# Redesigning a minibinder against a DUF1854 protein

The target was a DUF1854 domain-containing protein from Nitrosomonadaceae.

Target sequence: MNMTINYQLTRNSYGKLVLMNQSGMMHEGVMPIRAFPITDPNHGIALIDSQGHELVWINQLDDLPPHYRELIESELAHREFMPEIKRVLKISSFITPNTWEVETDRGETAFILKGEEDIRHLSATSLIITDNHGIHFLIQDRLALDRQSRKLLDHFL

Starting binder sequence: MNRFSLKNLRELFERLAEKYKDDEPKKKIAESLLSKLDRKFPPSISEITEEELIQFMRDYVKSRR

Structure prediction before any mutation:
Amino acid sequence: MNMTINYQLTRNSYGKLVLMNQSGMMHEGVMPIRAFPITDPNHGIALIDSQGHELVWINQLDDLPPHYRELIESELAHREFMPEIKRVLKISSFITPNTWEVETDRGETAFILKGEEDIRHLSATSLIITDNHGIHFLIQDRLALDRQSRKLLDHFL
Amino acid sequence: MNRFSLKNLRELFERLAEKYKDDEPKKKIAESLLSKLDRKFPPSISEITEEELIQFMRDYVKSRR
Repeated sequence: MNMTINYQLTRNSYGKLVLMNQSGMMHEGVMPIRAFPITDPNHGIALIDSQGHELVWINQLDDLPPHYRELIESELAHREFMPEIKRVLKISSFITPNTWEVETDRGETAFILKGEEDIRHLSATSLIITDNHGIHFLIQDRLALDRQSRKLLDHFL
Repeated sequence: MNRFSLKNLRELFERLAEKYKDDEPKKKIAESLLSKLDRKFPPSISEITEEELIQFMRDYVKSRR
């Protein structure tokens, strides 16, 4: 098994991922993309440059040295930050803009929904709600939520 | 701010389909990504922003339903 890595990954002072290839060429603003984010999220990661060129293909994240894996996972987490709503505690009004108080897998928080168009169906039972800052909140299965949460959501579905 | 060429993104998904040509479920995902990219962004658009690419990938998740 060949575990040799022929590129270097770092973060610059702006927090952007930087890749240097074997010839010393530096690429700033490198973005990781999961090819199979639902079915096989750690398999098939592309590192693309600022214009969308594939720089590196990673078959499996677990095959990387730990510090490279951690850099890539951190960047994916920042770009894919999507708190999952476990309960809807309170909605300030049924007329937007309104404030939602929710319990998530990342803790309790509140966000502002600017308009009902920012509630998008991912599937028959899954929703994405985008707040006024562009943060995406996931409801993975609205039918599995408690009765109060389901009642509150029904006003917007 | 990154501006991704749609030509480059299309090539990425084409390479994905070729990489997994013998893995039908993964090949179908790659082909679906290509089809959805072409439907979402008309020919007059040559570049998209990082936020547009993130939203495209999230819409792909929705389309699996």

All structures and effects on binding described here were computed, and none was measured.

## Round 1

Binder leucine 53, which lay in helix 3 against target Met31, was changed to phenylalanine. By the model's reckoning, the variant was a stronger binder than the starting design, and it became the running best.

The ring rested on target Ile33. Elsewhere, binder Leu12 reached target Ile48, while binder Tyr20 lost contact with target His43. The larger side chain probably suited this hydrophobic strand surface, though the shifts elsewhere may also have mattered.

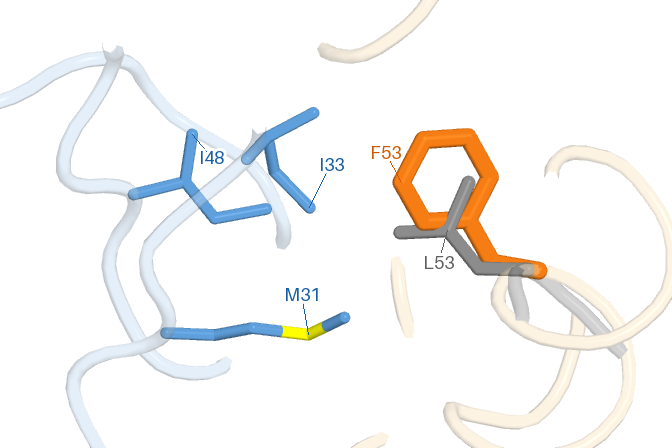
Leucine 53 to phenylalanine, with the old binder laid onto the new pose, showing the old side chain in gray, the new in orange, and target Met31, Ile33 and Ile48 in blue. Each close-up shows one of several predicted models, with close polar atoms joined by dashes; some don't hold up in repeat predictions, and the text doesn't count them.

## Round 2

Binder glutamate 14, in helix 1 with no lasting target contact, was changed to alanine. The predicted affinity came out even with the running best, which was kept.

Alanine likewise made no stable contact. Binder Arg15 stopped packing against target Glu54, and binder Arg58 lost a salt bridge to target Glu84, apparently at little cost.

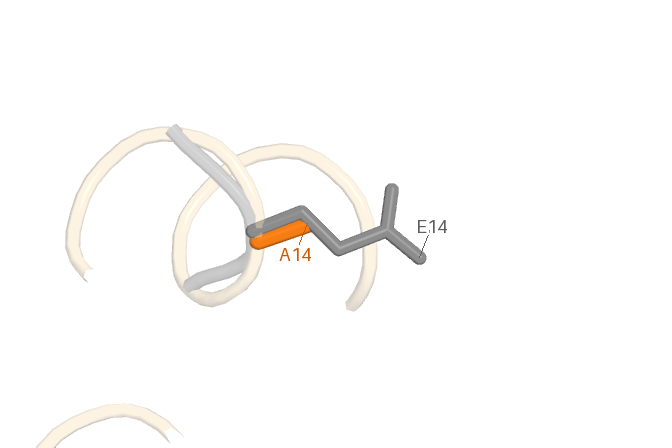
Glutamate 14 to alanine, with no target residue near enough to draw.

## Round 3

Binder asparagine 8 was changed to histidine, and tyrosine 20 to isoleucine. Asn8 had hydrogen-bonded to the target backbone at Gln51 and lain against the adjoining Gly52 and His53, while Tyr20 had touched target Phe36 and Trp57. In the prediction, the pair seemed highly unfavorable to binding, and it was dropped.

His8 preserved the asparagine's contacts, and Ile20 kept Phe36 but lost Trp57. These modest differences did not explain so large a fall or identify the responsible change.

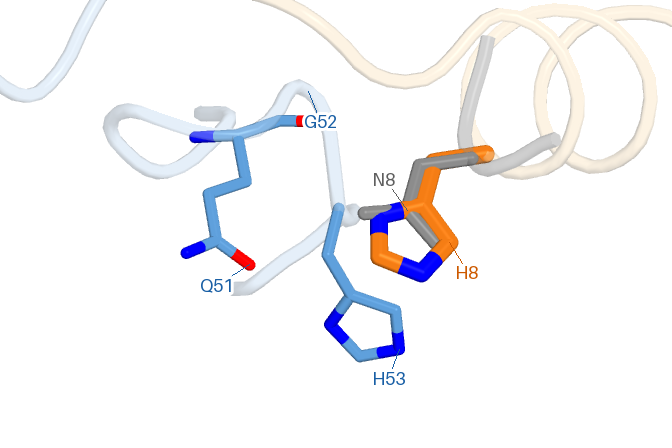
Asparagine 8 to histidine, beside target Gln51, Gly52 and His53.

## Round 4

Binder leucine 16 was changed to isoleucine, and glutamine 55 to tyrosine. Leu16 had sat against target Ala35, Phe36 and Trp57. Gln55 had touched target Leu122 and Leu138 and hydrogen-bonded to target Gln140. The model judged the variant a stronger binder than the running best, and both changes were carried forward.

Both new residues kept the old packing partners, although the Gln140 bond disappeared. Binder Ile54 gained contact with target Arg79, and binder Leu12 left target Ile48. An aromatic ring plausibly suited the two target leucines better than an amide did, but neither change was tested alone.

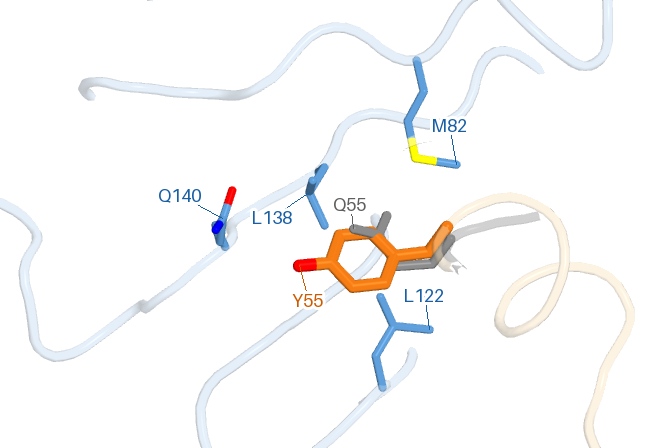
Glutamine 55 to tyrosine, with target Met82, Leu122, Leu138 and Gln140.

## Round 5

Binder lysine 19, which leaned on target Trp57, was changed to arginine. Set against the running best, the computed affinity came out level, and the change was not kept.

Arg19 retained Trp57 and added a salt bridge to target Glu54. That carboxylate already paired with binder Arg15, so a second partner may have had little to add.

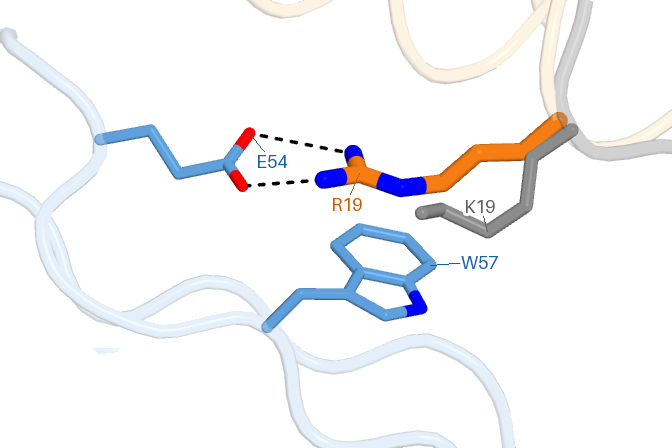
Lysine 19 to arginine, beside target Glu54 and Trp57.

## Round 6

This round changed binder asparagine 2 to lysine, asparagine 8 to glutamate, isoleucine 16 to leucine and tyrosine 55 to glutamine. The asparagines had hydrogen-bonded to the target backbone at Gly29 and Gln51, respectively. Ile16 had covered target Ala35, Phe36 and Trp57, and Tyr55 target Leu122 and Leu138. The combination appeared severely unfavorable to predicted binding and was discarded.

The binder could no longer be placed reliably. Since positions 16 and 55 had merely returned to residues that docked before, suspicion fell on replacing one or both neutral amides with charged groups.

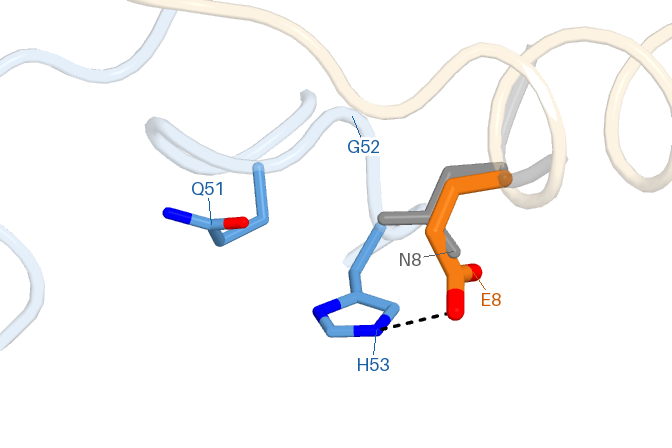
Asparagine 8 to glutamate, with target Gln51, Gly52 and His53.

## Round 7

Binder lysine 19 was changed to arginine, and serine 32 to aspartate. Lys19 had rested on target Trp57, while Ser32, in helix 2, had no persistent target partner. As modelled, the variant was as good a binder as the running best, which stayed in place.

Arg19 again touched Trp57 and bridged to target Glu54. Asp32 did not engage the target, which probably explained why its charge was tolerated.

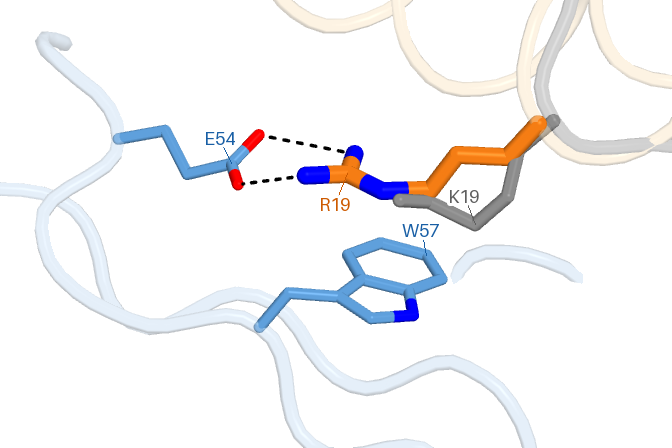
Lysine 19 to arginine, with target Glu54 and Trp57.

## Round 8

Binder tyrosine 20, lying against target Phe36 and Trp57, was changed to histidine. The predicted affinity came out about equal to that of the running best, so tyrosine remained.

His20 touched both of the same aromatic residues, suggesting that a smaller, more polar ring could do the job.

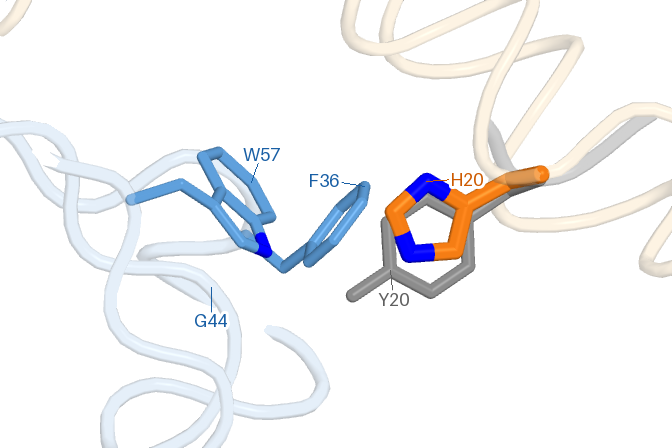
Tyrosine 20 to histidine, near target Phe36, Gly44 and Trp57.

## Round 9

Binder leucine 9 was changed to arginine, and glutamate 50 to lysine. Leu9 had only grazed target Ile48 and Gly52, whereas Glu50 had contacted target Met31 and formed a salt bridge with target Arg79. Placed in the running best, the pair seemed very unfavorable to modelled binding and was rejected.

No dependable docking emerged. Lys50 would have put a positive charge near Arg79, and Arg9 might have disturbed hydrophobic packing within the binder. Either could have caused the loss.

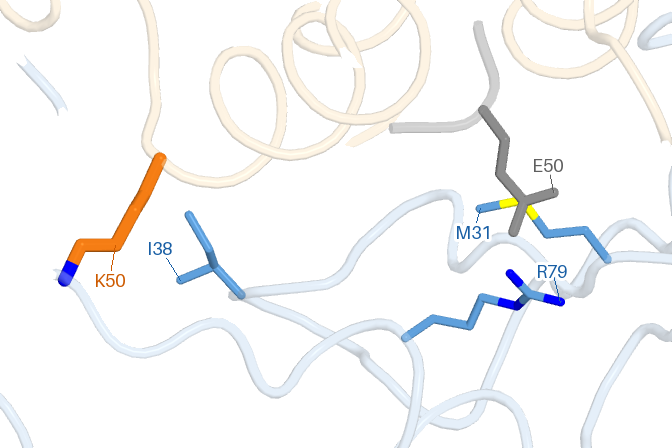
Glutamate 50 to lysine, with the variant laid onto the earlier pose near target Met31, Ile38 and Arg79.

## Round 10

Binder methionine 1 was changed to glutamine, and serine 5 to aspartate. Met1 had touched target Arg120, and Ser5 had shared a backbone hydrogen bond with target Gln51. By the model's estimate, the variant bound as well as the running best, and it was not adopted.

Gln1 found no regular partner, and binder Arg58 lost its bridge to target Glu84. Asp5 kept the Gln51 bond, presumably because that bond used only main-chain atoms.

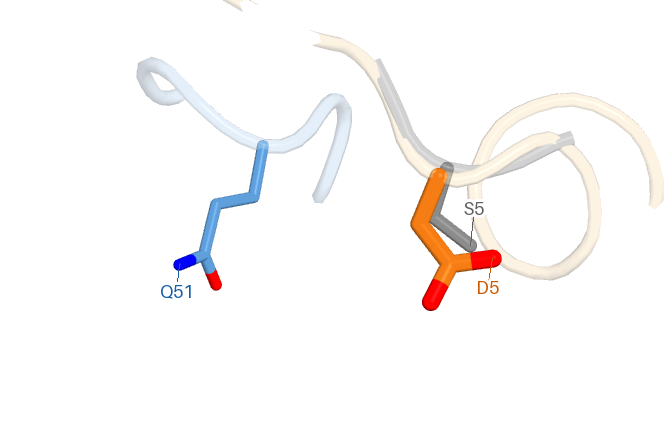
Serine 5 to aspartate, beside target Gln51.

## Round 11

Binder phenylalanine 4 was changed to leucine, and phenylalanine 53 to isoleucine. Phe4 had nestled among target Met31, Ile48, Ser50, Gln51 and Gly52, and Phe53 had met target Ile33. The computed affinity came out even, and the running best kept both rings.

Leu4 reached only Met31 and Gln51, while Ile53 settled on Met31. Losses elsewhere included the backbone bond between binder Arg3 and target Ser50. The thinner contacts did not explain the even result, though keeping both positions hydrophobic may have sufficed.

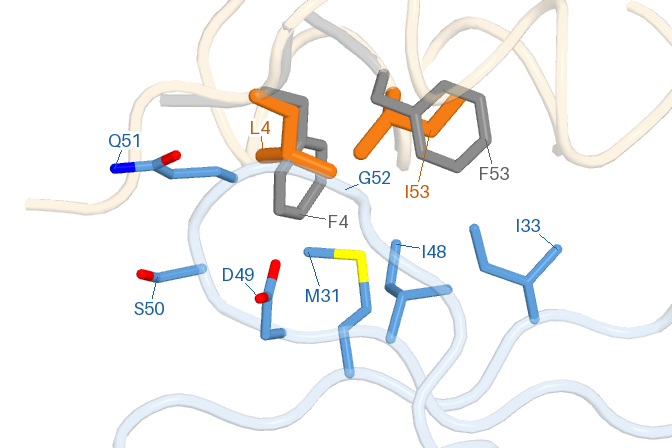
Phenylalanine 4 to leucine and phenylalanine 53 to isoleucine, with target Met31, Ile33 and Ile48 through Gly52.

## Round 12

Binder isoleucine 16 and tyrosine 55 were each changed to leucine. The first had touched target Ala35, Phe36 and Trp57, the second target Leu122 and Leu138. The pair seemed inconsequential for predicted binding and was left out.

Leu16 kept the same partners, and Leu55 retained only Leu138. Binder Leu12 regained target Ile48, and binder Lys19 bridged to target Glu54. This variant differed from the round 1 design only at position 55, hinting that a more hydrophobic residue there lay behind the gain in round 4.

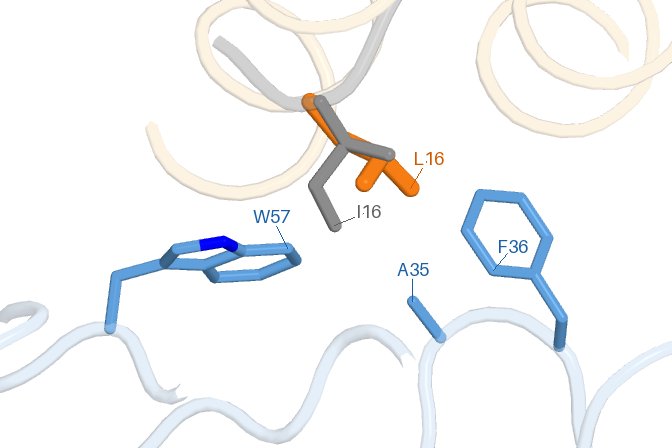
Isoleucine 16 to leucine, against target Ala35, Phe36 and Trp57.

## Round 13

Binder tyrosine 20, still against target Phe36 and Trp57, was changed to phenylalanine. The model rated the variant as good a binder as the running best, which stood.

Phe20 held both contacts and also reached target His43. The tyrosine hydroxyl therefore looked dispensable.

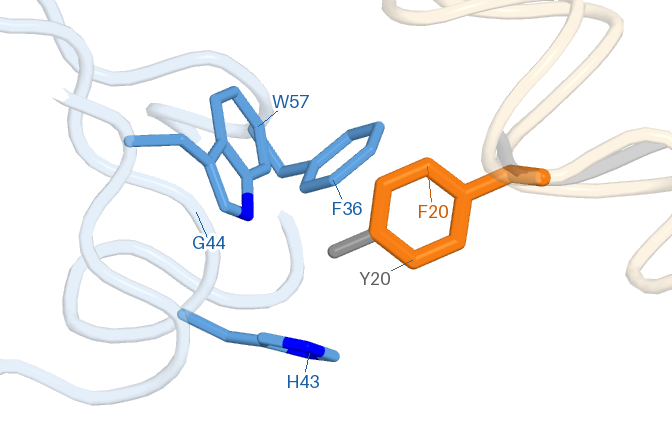
Tyrosine 20 to phenylalanine, with target Phe36, His43, Gly44 and Trp57.

## Round 14

This round changed binder asparagine 8 to phenylalanine, isoleucine 16 to lysine, arginine 58 to leucine and lysine 62 to arginine. Asn8 had bonded to the backbone of target Gln51, and Ile16 had covered target Ala35, Phe36 and Trp57. Arg58 had engaged target Met82 and bridged to target Glu84 and Asp105, with Lys62 also pairing with Glu84. The predicted affinity came out far behind the running best, and the set was dropped.

The complex was too uncertain to read contacts from. A charge on the hydrophobic patch at position 16 was a plausible cause, as was losing the amide at position 8, but the effects could not be separated.

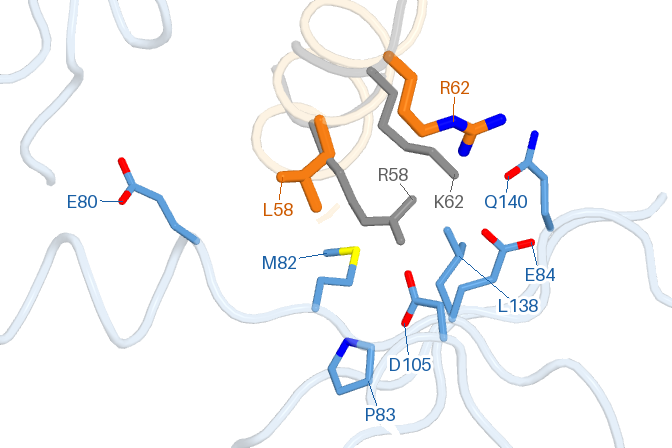
Arginine 58 to leucine and lysine 62 to arginine, with the variant laid onto the earlier pose near target Met82, Glu84 and Asp105.

## Round 15

The binder changes were arginine 3 to lysine, arginine 15 to glutamine, lysine 26 to arginine and methionine 57 to isoleucine. Arg3 had paired backbones with target Ser50, and Arg15 had bridged to target Glu54. Lys26 had touched target Phe36 and bridged to target Asp40, while Met57 had brushed target Ile33, Arg34 and Pro37. Together they appeared to make no difference to modelled binding, and none was kept.

Lys3 and Gln15 made only glancing contacts, and Ile57 none that lasted. Arg26 kept the lysine's partners and added target His43, to which binder Tyr20 now hydrogen-bonded. Gains and losses may have cancelled.

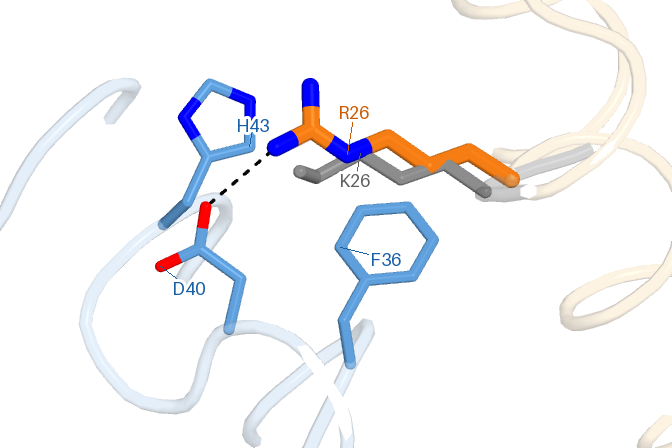
Lysine 26 to arginine, with target Phe36, Asp40 and His43.

## Round 16

Binder phenylalanine 4 was changed to tyrosine, and phenylalanine 53 to arginine. Phe4 had sat among target Met31, Ile48 and Ser50 through Gly52, and Phe53 on target Ile33. By the model's reckoning, this was a far weaker binder than the running best, and it was discarded.

No trustworthy pose was found. Given that leucine and isoleucine had been tolerated here, the likely problem was bringing a hydroxyl, a charge or both onto a nonpolar surface.

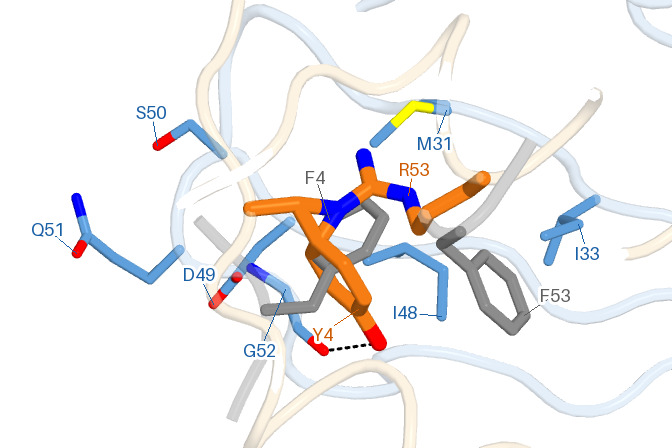
Phenylalanine 4 to tyrosine and phenylalanine 53 to arginine, with target Met31, Ile33 and Ile48 through Gly52.

## Round 17

The binder changes were lysine 19 to arginine, tyrosine 20 to glutamate, threonine 49 to serine and arginine 58 to tyrosine. Lys19 had touched target Trp57, and Tyr20 target Phe36 and Trp57. Thr49 had no consistent target contact, and Arg58 had engaged target Met82, Glu84 and Asp105. The predicted affinity came out ahead, and the variant became the running best.

Arg19 added its bridge to target Glu54. Glu20 kept Phe36, left Trp57 and hydrogen-bonded to target His43, while Ser49 stayed unengaged. Tyr58 gave up the arginine's polar bonds and lay against target Met82 and Leu138. Binder Lys26 and Glu51 gained packing with target His43 and Arg120, respectively, while binder Glu50 left target Met31 and binder Ile54 left target Arg79. Arg19 alone had been neutral, so Glu20 and Tyr58 were the likelier contributors, though neither was isolated.

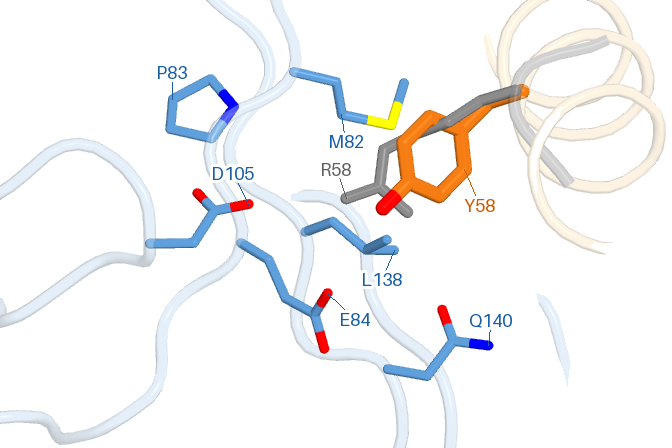
Arginine 58 to tyrosine, near target Met82, Glu84, Asp105 and Leu138.

## The final design and what the target wants

The round 17 design was the best overall, predicted to bind far better than the start and with a confidently modelled interface. It carried Phe53 from round 1, Ile16 and Tyr55 from round 4, and Arg19, Glu20, Ser49 and Tyr58 from round 17.

Final binder sequence: MNRFSLKNLRELFERIAEREKDDEPKKKIAESLLSKLDRKFPPSISEISEEEFIYFMYDYVKSRR

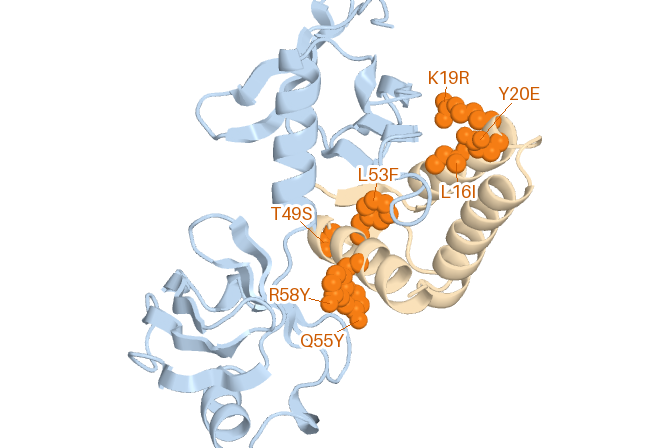
The final complex, with the target in pale blue, the binder in pale orange and side chains that differ from the start as orange spheres.

The predictions favored hydrophobic side chains on three target patches. Binder positions 4 and 53 covered target Met31, Ile33 and Ile48 with phenylalanines, although an aliphatic pair served about equally. Binder position 16 took leucine or isoleucine against target Ala35, Phe36 and Trp57. Binder Tyr55 and Tyr58 covered target Leu122, Leu138 and Met82, with leucine also tolerated at 55.

Around these patches, the favored designs kept binder Asn2 and Asn8 bonded to the target backbone, and the short strand between them paired with target Ser50 and Gln51. Positive binder residues at 15, 19, 26 and 62 faced target Glu54, Asp40 and Glu84, while binder Glu50 and Glu51 faced target Arg79 and Arg120. Binder position 20 accepted several rings and, alongside other changes, glutamate. An extra salt bridge alone brought no predicted gain.

The predictions argued against charged residues at binder positions 9, 16 and 53, tyrosine at 4, lysine at 2 or 50, isoleucine at 20, and replacing Asn8. Each warning came from combined changes, so none was established singly, but every variant that lost Asn8 was predicted to bind far worse.